The target is an SRPBCC domain-containing protein from Planococcus sp. ISL-109.

Target sequence: MEVKNLKIGKTSEIILKRYRLTRILESWVEINTTVDKAWNALVDFESWTQWNSFIPVAKGELKVGNKMMIKVKSPGLKEMNFKPTVFEIEDGKKVVWGGGSLLIGYRGIHEFIIEYIDENLIRFKQIEKFEGPIVLFMNGMISKTAIGYVNMNEEFKKFLEKN

Starting binder sequence: MSIRKIIKRLKNLAAKLIKRIDASDDGDDDDDNKEMIRSILKGMYDQADKLEKRQKKKGKEDDEDEELLLIILYALIMLLKYFFKNQ

This is the structural model for those sequences.
């Protein structure tokens, strides 16, 4: 397994893990806020249009099994529309959604994670796992998506620390 | 059929599928995977192109080139199944 720090952001960090037919982007940022404030802002999808340049639109009821509608704008790529299925919700901690299938040669799973550090300090993490043989042809797309994750993390930090 | 000829056919198929995506109507909100599929096909074309150039330069095959060719073929078959399933 190859691990590389991409050194893209100022306050957000991101690494790429590569092995076989798998790529994992792991990003994080520390935010001076509470778990409750971070969680409430994260799941308030209407607010994303105010701060989130990477995922400017997210719609749908956040419930396990539901399909969401999201628009993803990675720097250097055209805007893409996805309808991920919600796989997991842990209130105040985690949202997991994704799409595709290993049967069709590609599956993508995205995790949003809030980790408690201290009363007024949390770590916000975004992890995306790209799986399947098609992933070998997505290196350029993944590199540009990594920039989007860093931008979103830093924008979320600014949004939460200003409010 | 030679490996070089197979690589050229895979390049041409990827390019043809990109053309079909570019020629389709772009006003439909339910074409939510078009840009992703296009980007993947571009990646396949680029990998096949690199493989073709490596074959011309060396003049002989190696096991890593053959394995990559099989992965490209598998990936194209999976994309074709996905593309036609959603018509």
């Amino acid at each position: 397994m190859e691990v590389k720090n991409l050194k893209i952001g100022k306050t957000s960090e991101i690494i790429l893990k590569r092995y076989r037919l798998t790529r994992i982007l792991e990003s994080w940022v520390e935010i001076n806020t509470t778990v409750d404030k971070a969680w409430n802002a994260l799941v308030d999808f209407e607010s994303w249009t105010q701060w989130n340049s990477f995922i400017p639109v997210a719609k749908g009821e956040l419930k396990v099994g539901n399909k969401m509608m999201i628009k993803v704008k990675s720097p250097g790529l055209k805007e893409m529309n996805f309808k991920p299925t919600v796989f997991e919700i842990e209130d105040g901690k985690k949202v997991v959604w994704g799409g595709g299938s290993l049967l069709i040669g590609y599956r993508g799973i995205h995790e949003f994670i809030i980790e408690y550090i201290d009363e007024n300090l949390i770590r916000f993490k975004q992890i995306e796992k790209f799986e399947g043989p098609i992933v070998l042809f997505m290196n350029g797309m993944i590199s540009k998506t990594a920039i989007g994750y860093v931008n979103m993390n830093e924008e979320f930090k600014k949004f939460l620390e200003k409010n | 059929m030679s490996i070089r000829k197979i690589i050229k056919r895979l390049k041409n198929l990827a390019a043809k599928l990109i053309k079909r995506i570019d020629a389709s109507d772009d006003g439909d909100d339910d074409d939510d995977n078009k840009e992703m599929i296009r980007s993947i096909l571009k990646g396949m074309y680029d990998q096949a192109d690199k493989l073709e150039k490596r074959q011309k330069k060396k003049g002989k095959e190696d096991d890593e080139d053959e394995e990559l060719l099989l992965i490209i073929l598998y990936a194209l078959i999976m994309l074709l199944k996905y593309f036609f399933k959603n018509q």

All structures and effects on binding described here came from computational prediction, so they are presumably reasonable guesses, but none was measured.

The first variant changed the binder from M to L at position 44, A to M at position 75 and L to I at position 79. Predicted affinity fell, and the complex could no longer be modelled with confidence. In the starting design, M44 on helix 2 and A75 on helix 3 both rested against target F137, while L79 only grazed target I134. Methionine may have been too long for the alanine's space, but the three effects could not be separated.

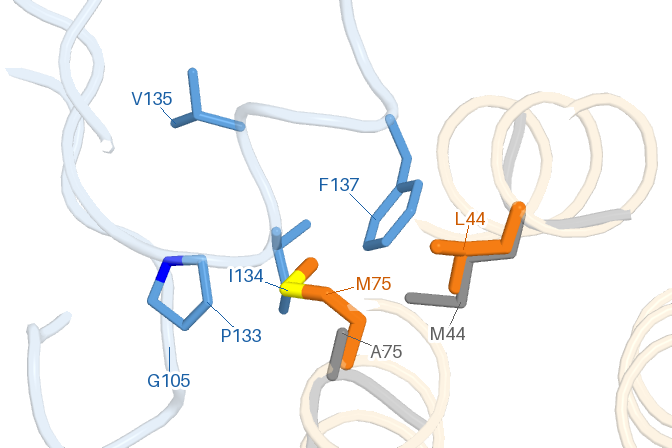
A75M and M44L, overlaid on the earlier pose near target P133, I134 and F137, with old side chains in gray, new ones in orange and target residues in blue. The close-ups each come from a single predicted structure, whose polar contacts are dashed; the discussion ignores those that don't recur across predictions.

Replacing E to L at position 35, I to E at position 40 and L to V at position 79 gave a variant predicted to bind more weakly, again without a reliable pose. Binder E35 had lain against target K78 and M80, and I40 against target I134 and M138. Burying a carboxylate among those nonpolar side chains would be costly, although removing the acid beside K78 or shortening residue 79 could also have contributed.

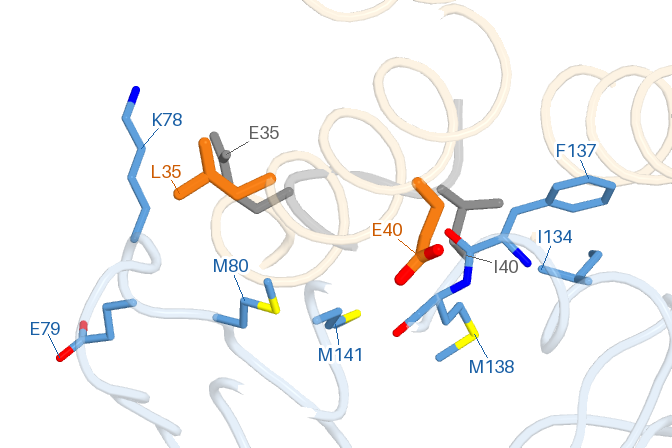
I40E and E35L, overlaid on the earlier pose near target K78, M80, I134 and M138.

With the single replacement G to L at position 43, predicted affinity fell. This helix 2 glycine just brushed target F137, and with leucine there the binder found no convincing placement. The absence of a side chain probably let the helix approach the ring closely.

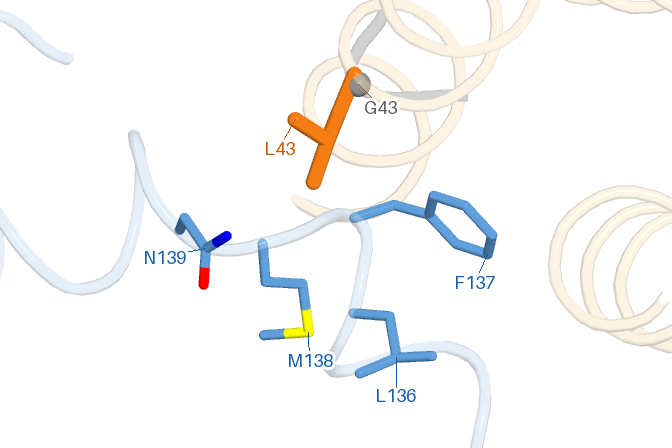
G43L, overlaid on the earlier pose beside target L136, F137 and M138.

The next variant combined D to Q at position 32 with G to L at position 43, and was predicted to bind more weakly. Binder D32 sat in a loop with no persistent contact with the target. The pose was uncertain, as with leucine alone, so the glutamine evidently offered no rescue.

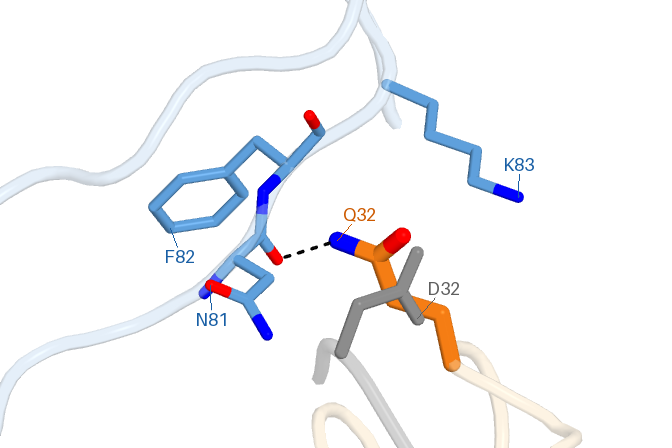
D32Q, shown with target N81, F82 and K83.

G to I at position 43 lowered predicted affinity. Where glycine had skimmed target F137, isoleucine left the docking unresolved. Branching the side chain closer to the backbone made no apparent difference, which suggested that the trouble was bulk itself.

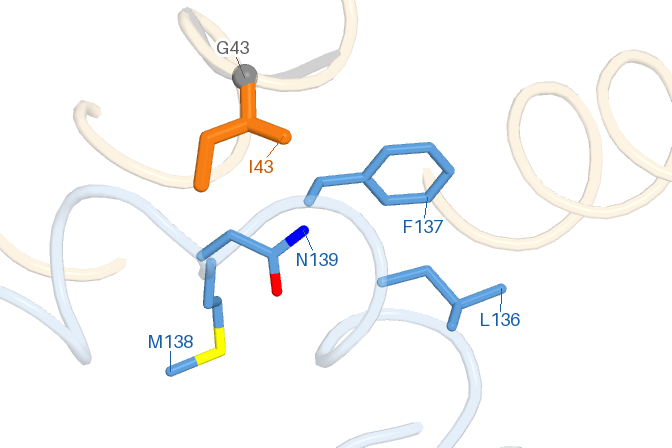
G43I, overlaid on the earlier pose beside target L136, F137 and M138.

When helix 3 received I to F at position 71, predicted affinity rose. The isoleucine had touched target L136 and F137; phenylalanine kept both and reached target L21 and P133 as well. Binder Y74 also settled against target G105. The broad ring presumably covered more of this nonpolar surface, and the variant became the parent sequence.

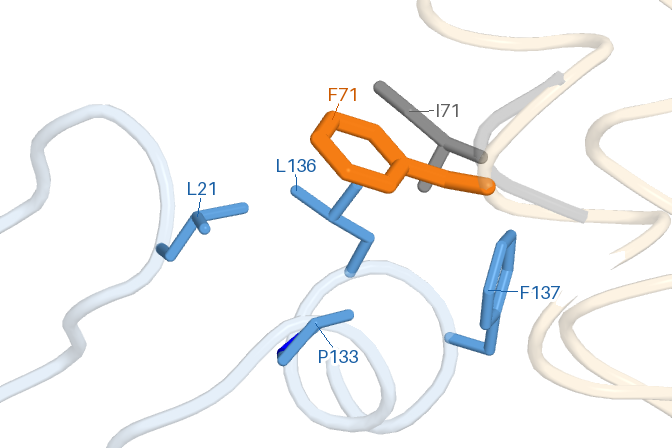
I71F among target L21, P133, L136 and F137.

M to W at position 36, together with F to Y at position 83, left predicted affinity about the same. In the parent sequence, M36 on helix 2 met target Y106 and M141, and tryptophan added target M80, F82 and I134. Neither residue at binder position 83 engaged the target steadily. Binder I40 picked up target M138 and binder Y82 picked up target I104, but F71 lost target P133 and Y74 lost target G105. Gains and losses may have cancelled, and the variant was not kept.

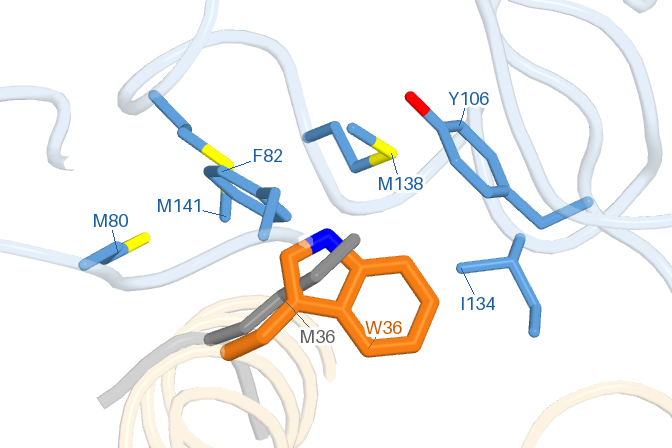
M36W among target M80, F82, Y106, I134 and M141.

A variant carrying M to W at position 36, M to I at position 44 and Y to F at position 82 was predicted to bind far more tightly. W36 retained the methionine's contacts with target Y106 and M141 and extended to target M80, F82 and I104, while binder I40 gained target M138 and M141. I44 lay on target F137 as M44 had, and binder residue 82 made no lasting contact before or after. The large indole appeared to suit this patch of aromatics and methionines, but it had brought no net gain in the previous combination, so it could not take sole credit. All three replacements entered the parent sequence.

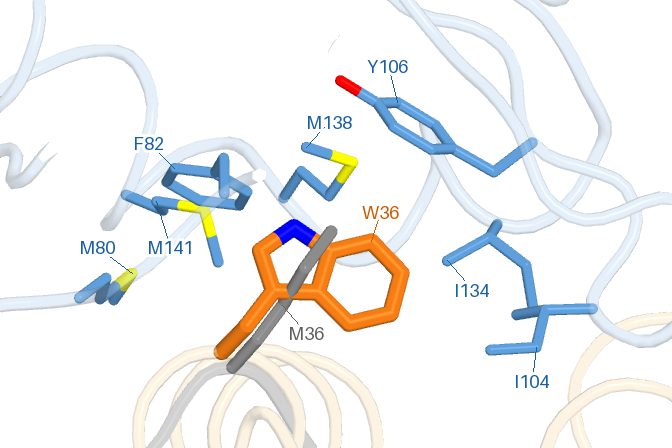
M36W among target M80, F82, I104, Y106 and M141.

Predicted affinity rose with I to V at position 40 and F to Y at position 83. The shorter valine held on to target I134 but gave up M138 and M141. Whereas binder F83 had made no stable contact, Y83 leaned on target I104 and hydrogen-bonded to its backbone. Binder W36 also gained target I134, F71 contacted target L21, and binder F82 reached target I104. The hydrogen bond was a plausible contributor, though Y83 had not formed it in its earlier setting and may have needed the surrounding replacements. Both changes were carried forward.

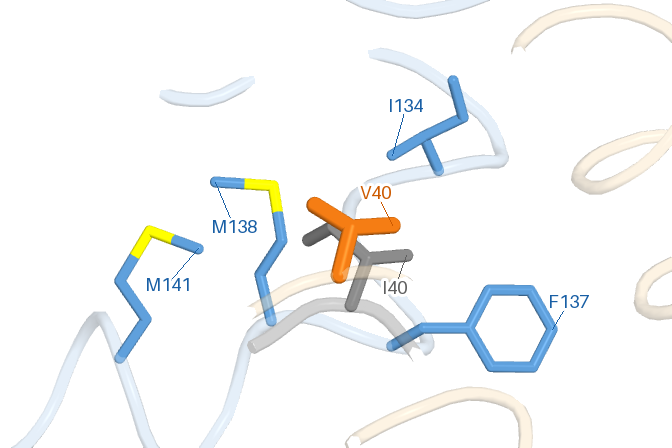
I40V beside target I134, F137, M138 and M141.

Next came V to I at position 40, I to M at position 44 and Y to F at position 83, and predicted affinity fell sharply. I40 recovered target M138 and M141, M44 stayed on target F137, and binder Q47 gained a hydrogen bond to the backbone of target L136. However, residue 83 lost its hydrogen bond and packing with target I104, binder F82 also left I104, and F71 came away from target F137. This sequence differed from the previous parent sequence only by M44, so the size of the fall hinted that isoleucine was preferable there, perhaps because it is less flexible.

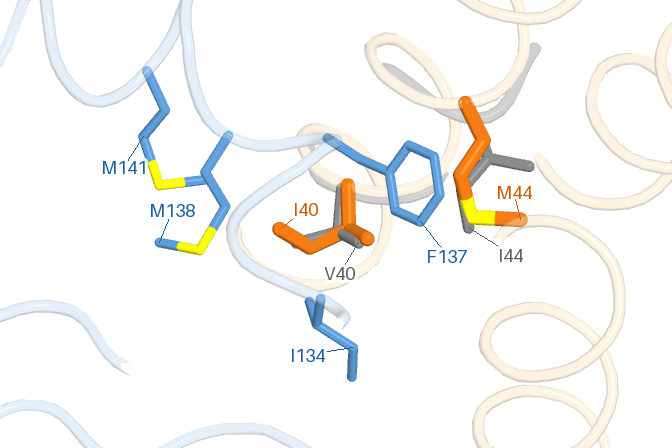
V40I and I44M beside target I134, F137, M138 and M141.

S to N at position 39 made little difference to predicted affinity. The helix 2 serine had made glancing contacts with target L77, M80, F137 and M141, and asparagine sat more firmly against M141. A polar amide probably had little to gain from a methionine, and the parent sequence kept its serine.

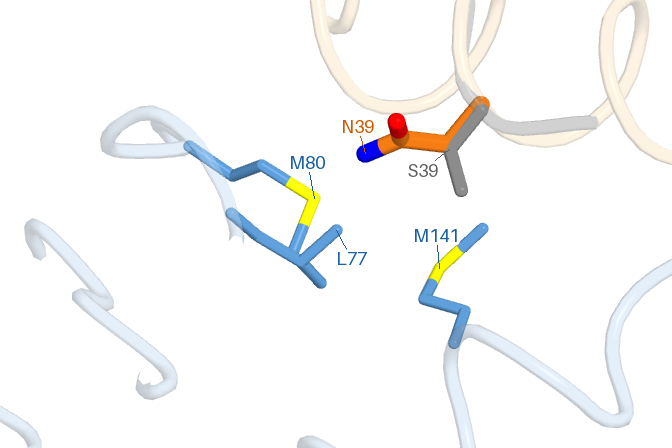
S39N near target L77, M80 and M141.

The variant with I to A at position 72 was predicted to bind more weakly. This helix 3 position still touched target F137, and new contacts appeared between binder D32 and target N81 and between binder A75 and target I134. These apparently did not compensate for covering the ring with only a methyl group.

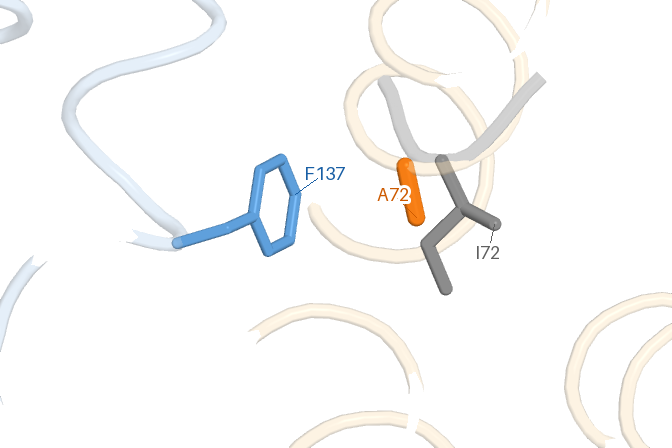
I72A beside target F137.

After G to D at position 43, predicted affinity fell steeply. The glycine's light contact with target F137 gave way to a complex with no dependable pose. As with leucine and isoleucine, crowding was the likely cause, here perhaps compounded by burying a charge.

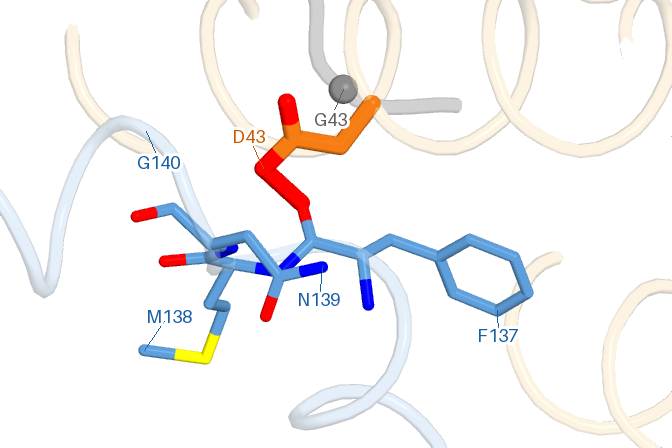
G43D near target F137, M138, N139 and G140.

Predicted affinity was essentially unchanged by D to K at position 30. Neither side chain on this binder loop held a contact with the target, which probably explained why reversing the charge mattered so little. The replacement was not retained.

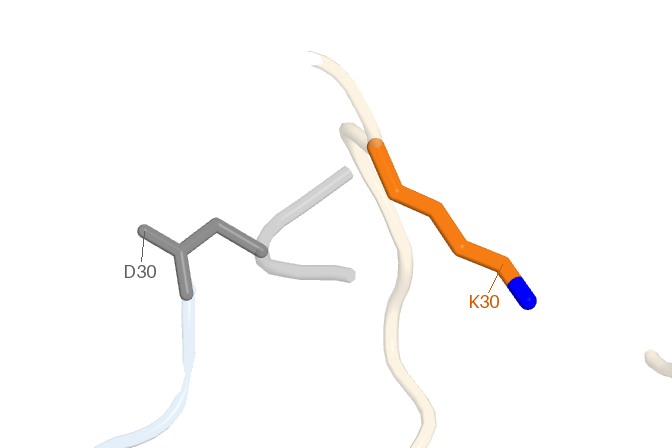
D30K, with the old binder overlaid on the new pose and no target residue close enough to be drawn.

Pairing Q to E at position 47 with I to A at position 72 left predicted affinity roughly level. Both binder positions remained against target F137, and A75 again gained target I134. Since A72 alone had been unfavorable, the helix 2 glutamate seemed to offset it, though the contacts did not show how. The parent sequence stayed as it was.

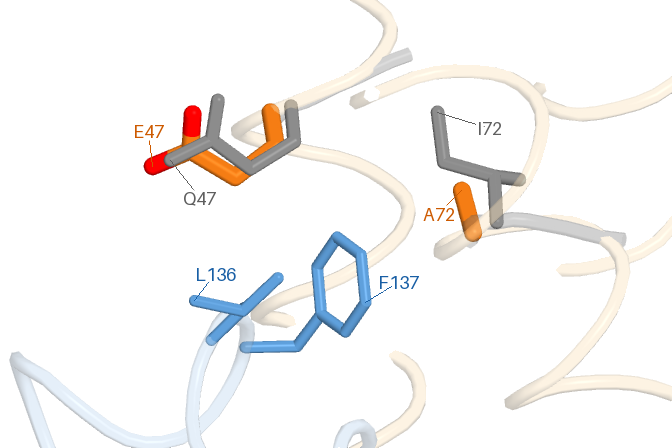
Q47E and I72A beside target L136 and F137.

The best design overall was therefore the parent sequence carrying W36, V40, I44, F71, F82 and Y83. It had a confidently modelled interface and was predicted to bind far more tightly than the starting design.

Final binder sequence: MSIRKIIKRLKNLAAKLIKRIDASDDGDDDDDNKEWIRSVLKGIYDQADKLEKRQKKKGKEDDEDEELLLFILYALIMLLKFYFKNQ

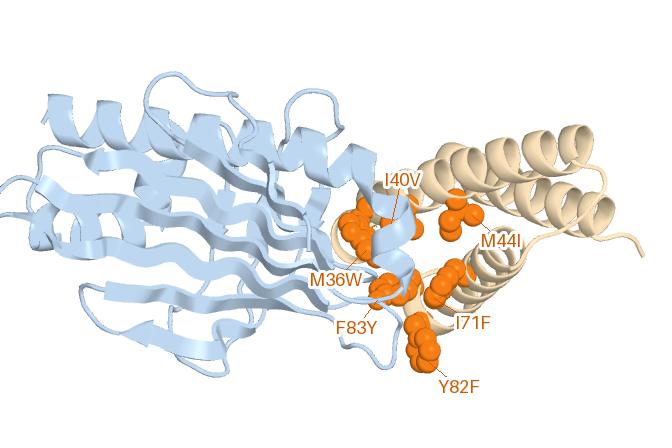
The whole final complex, with the target in pale blue, the binder in pale orange and side chains that differ from the start as orange spheres.

Taken together, the predictions favored a mostly nonpolar interface built on binder helices 2 and 3. Target F137 was its center, surrounded by binder I44, Q47, L68, F71, I72 and A75, with glycine at 43 apparently leaving it room. The best design used aromatic rings to reach further: F71 spanned target L21, P133 and L136, and W36 covered target M80, F82, Y106, I134, M138 and M141. A compact valine at 40 sufficed against target I134. Along the target's loop, binder Y74 met G105, while M78, F82 and Y83 gathered around I104, with the tyrosine hydrogen-bonding to its backbone. Among the charged residues, binder E35 lay against target K78 and M80, and E67 formed a salt bridge with target R20; binder R38 remained near the like-charged K78, a possible weakness that went untested.

The predictions argued against bulk or charge at binder position 43 and against trimming I72 on its own. Less certainly, because these came in combinations, they disfavored an acid at 40, a long side chain at 75, a return to methionine at 44 and loss of the hydroxyl at 83.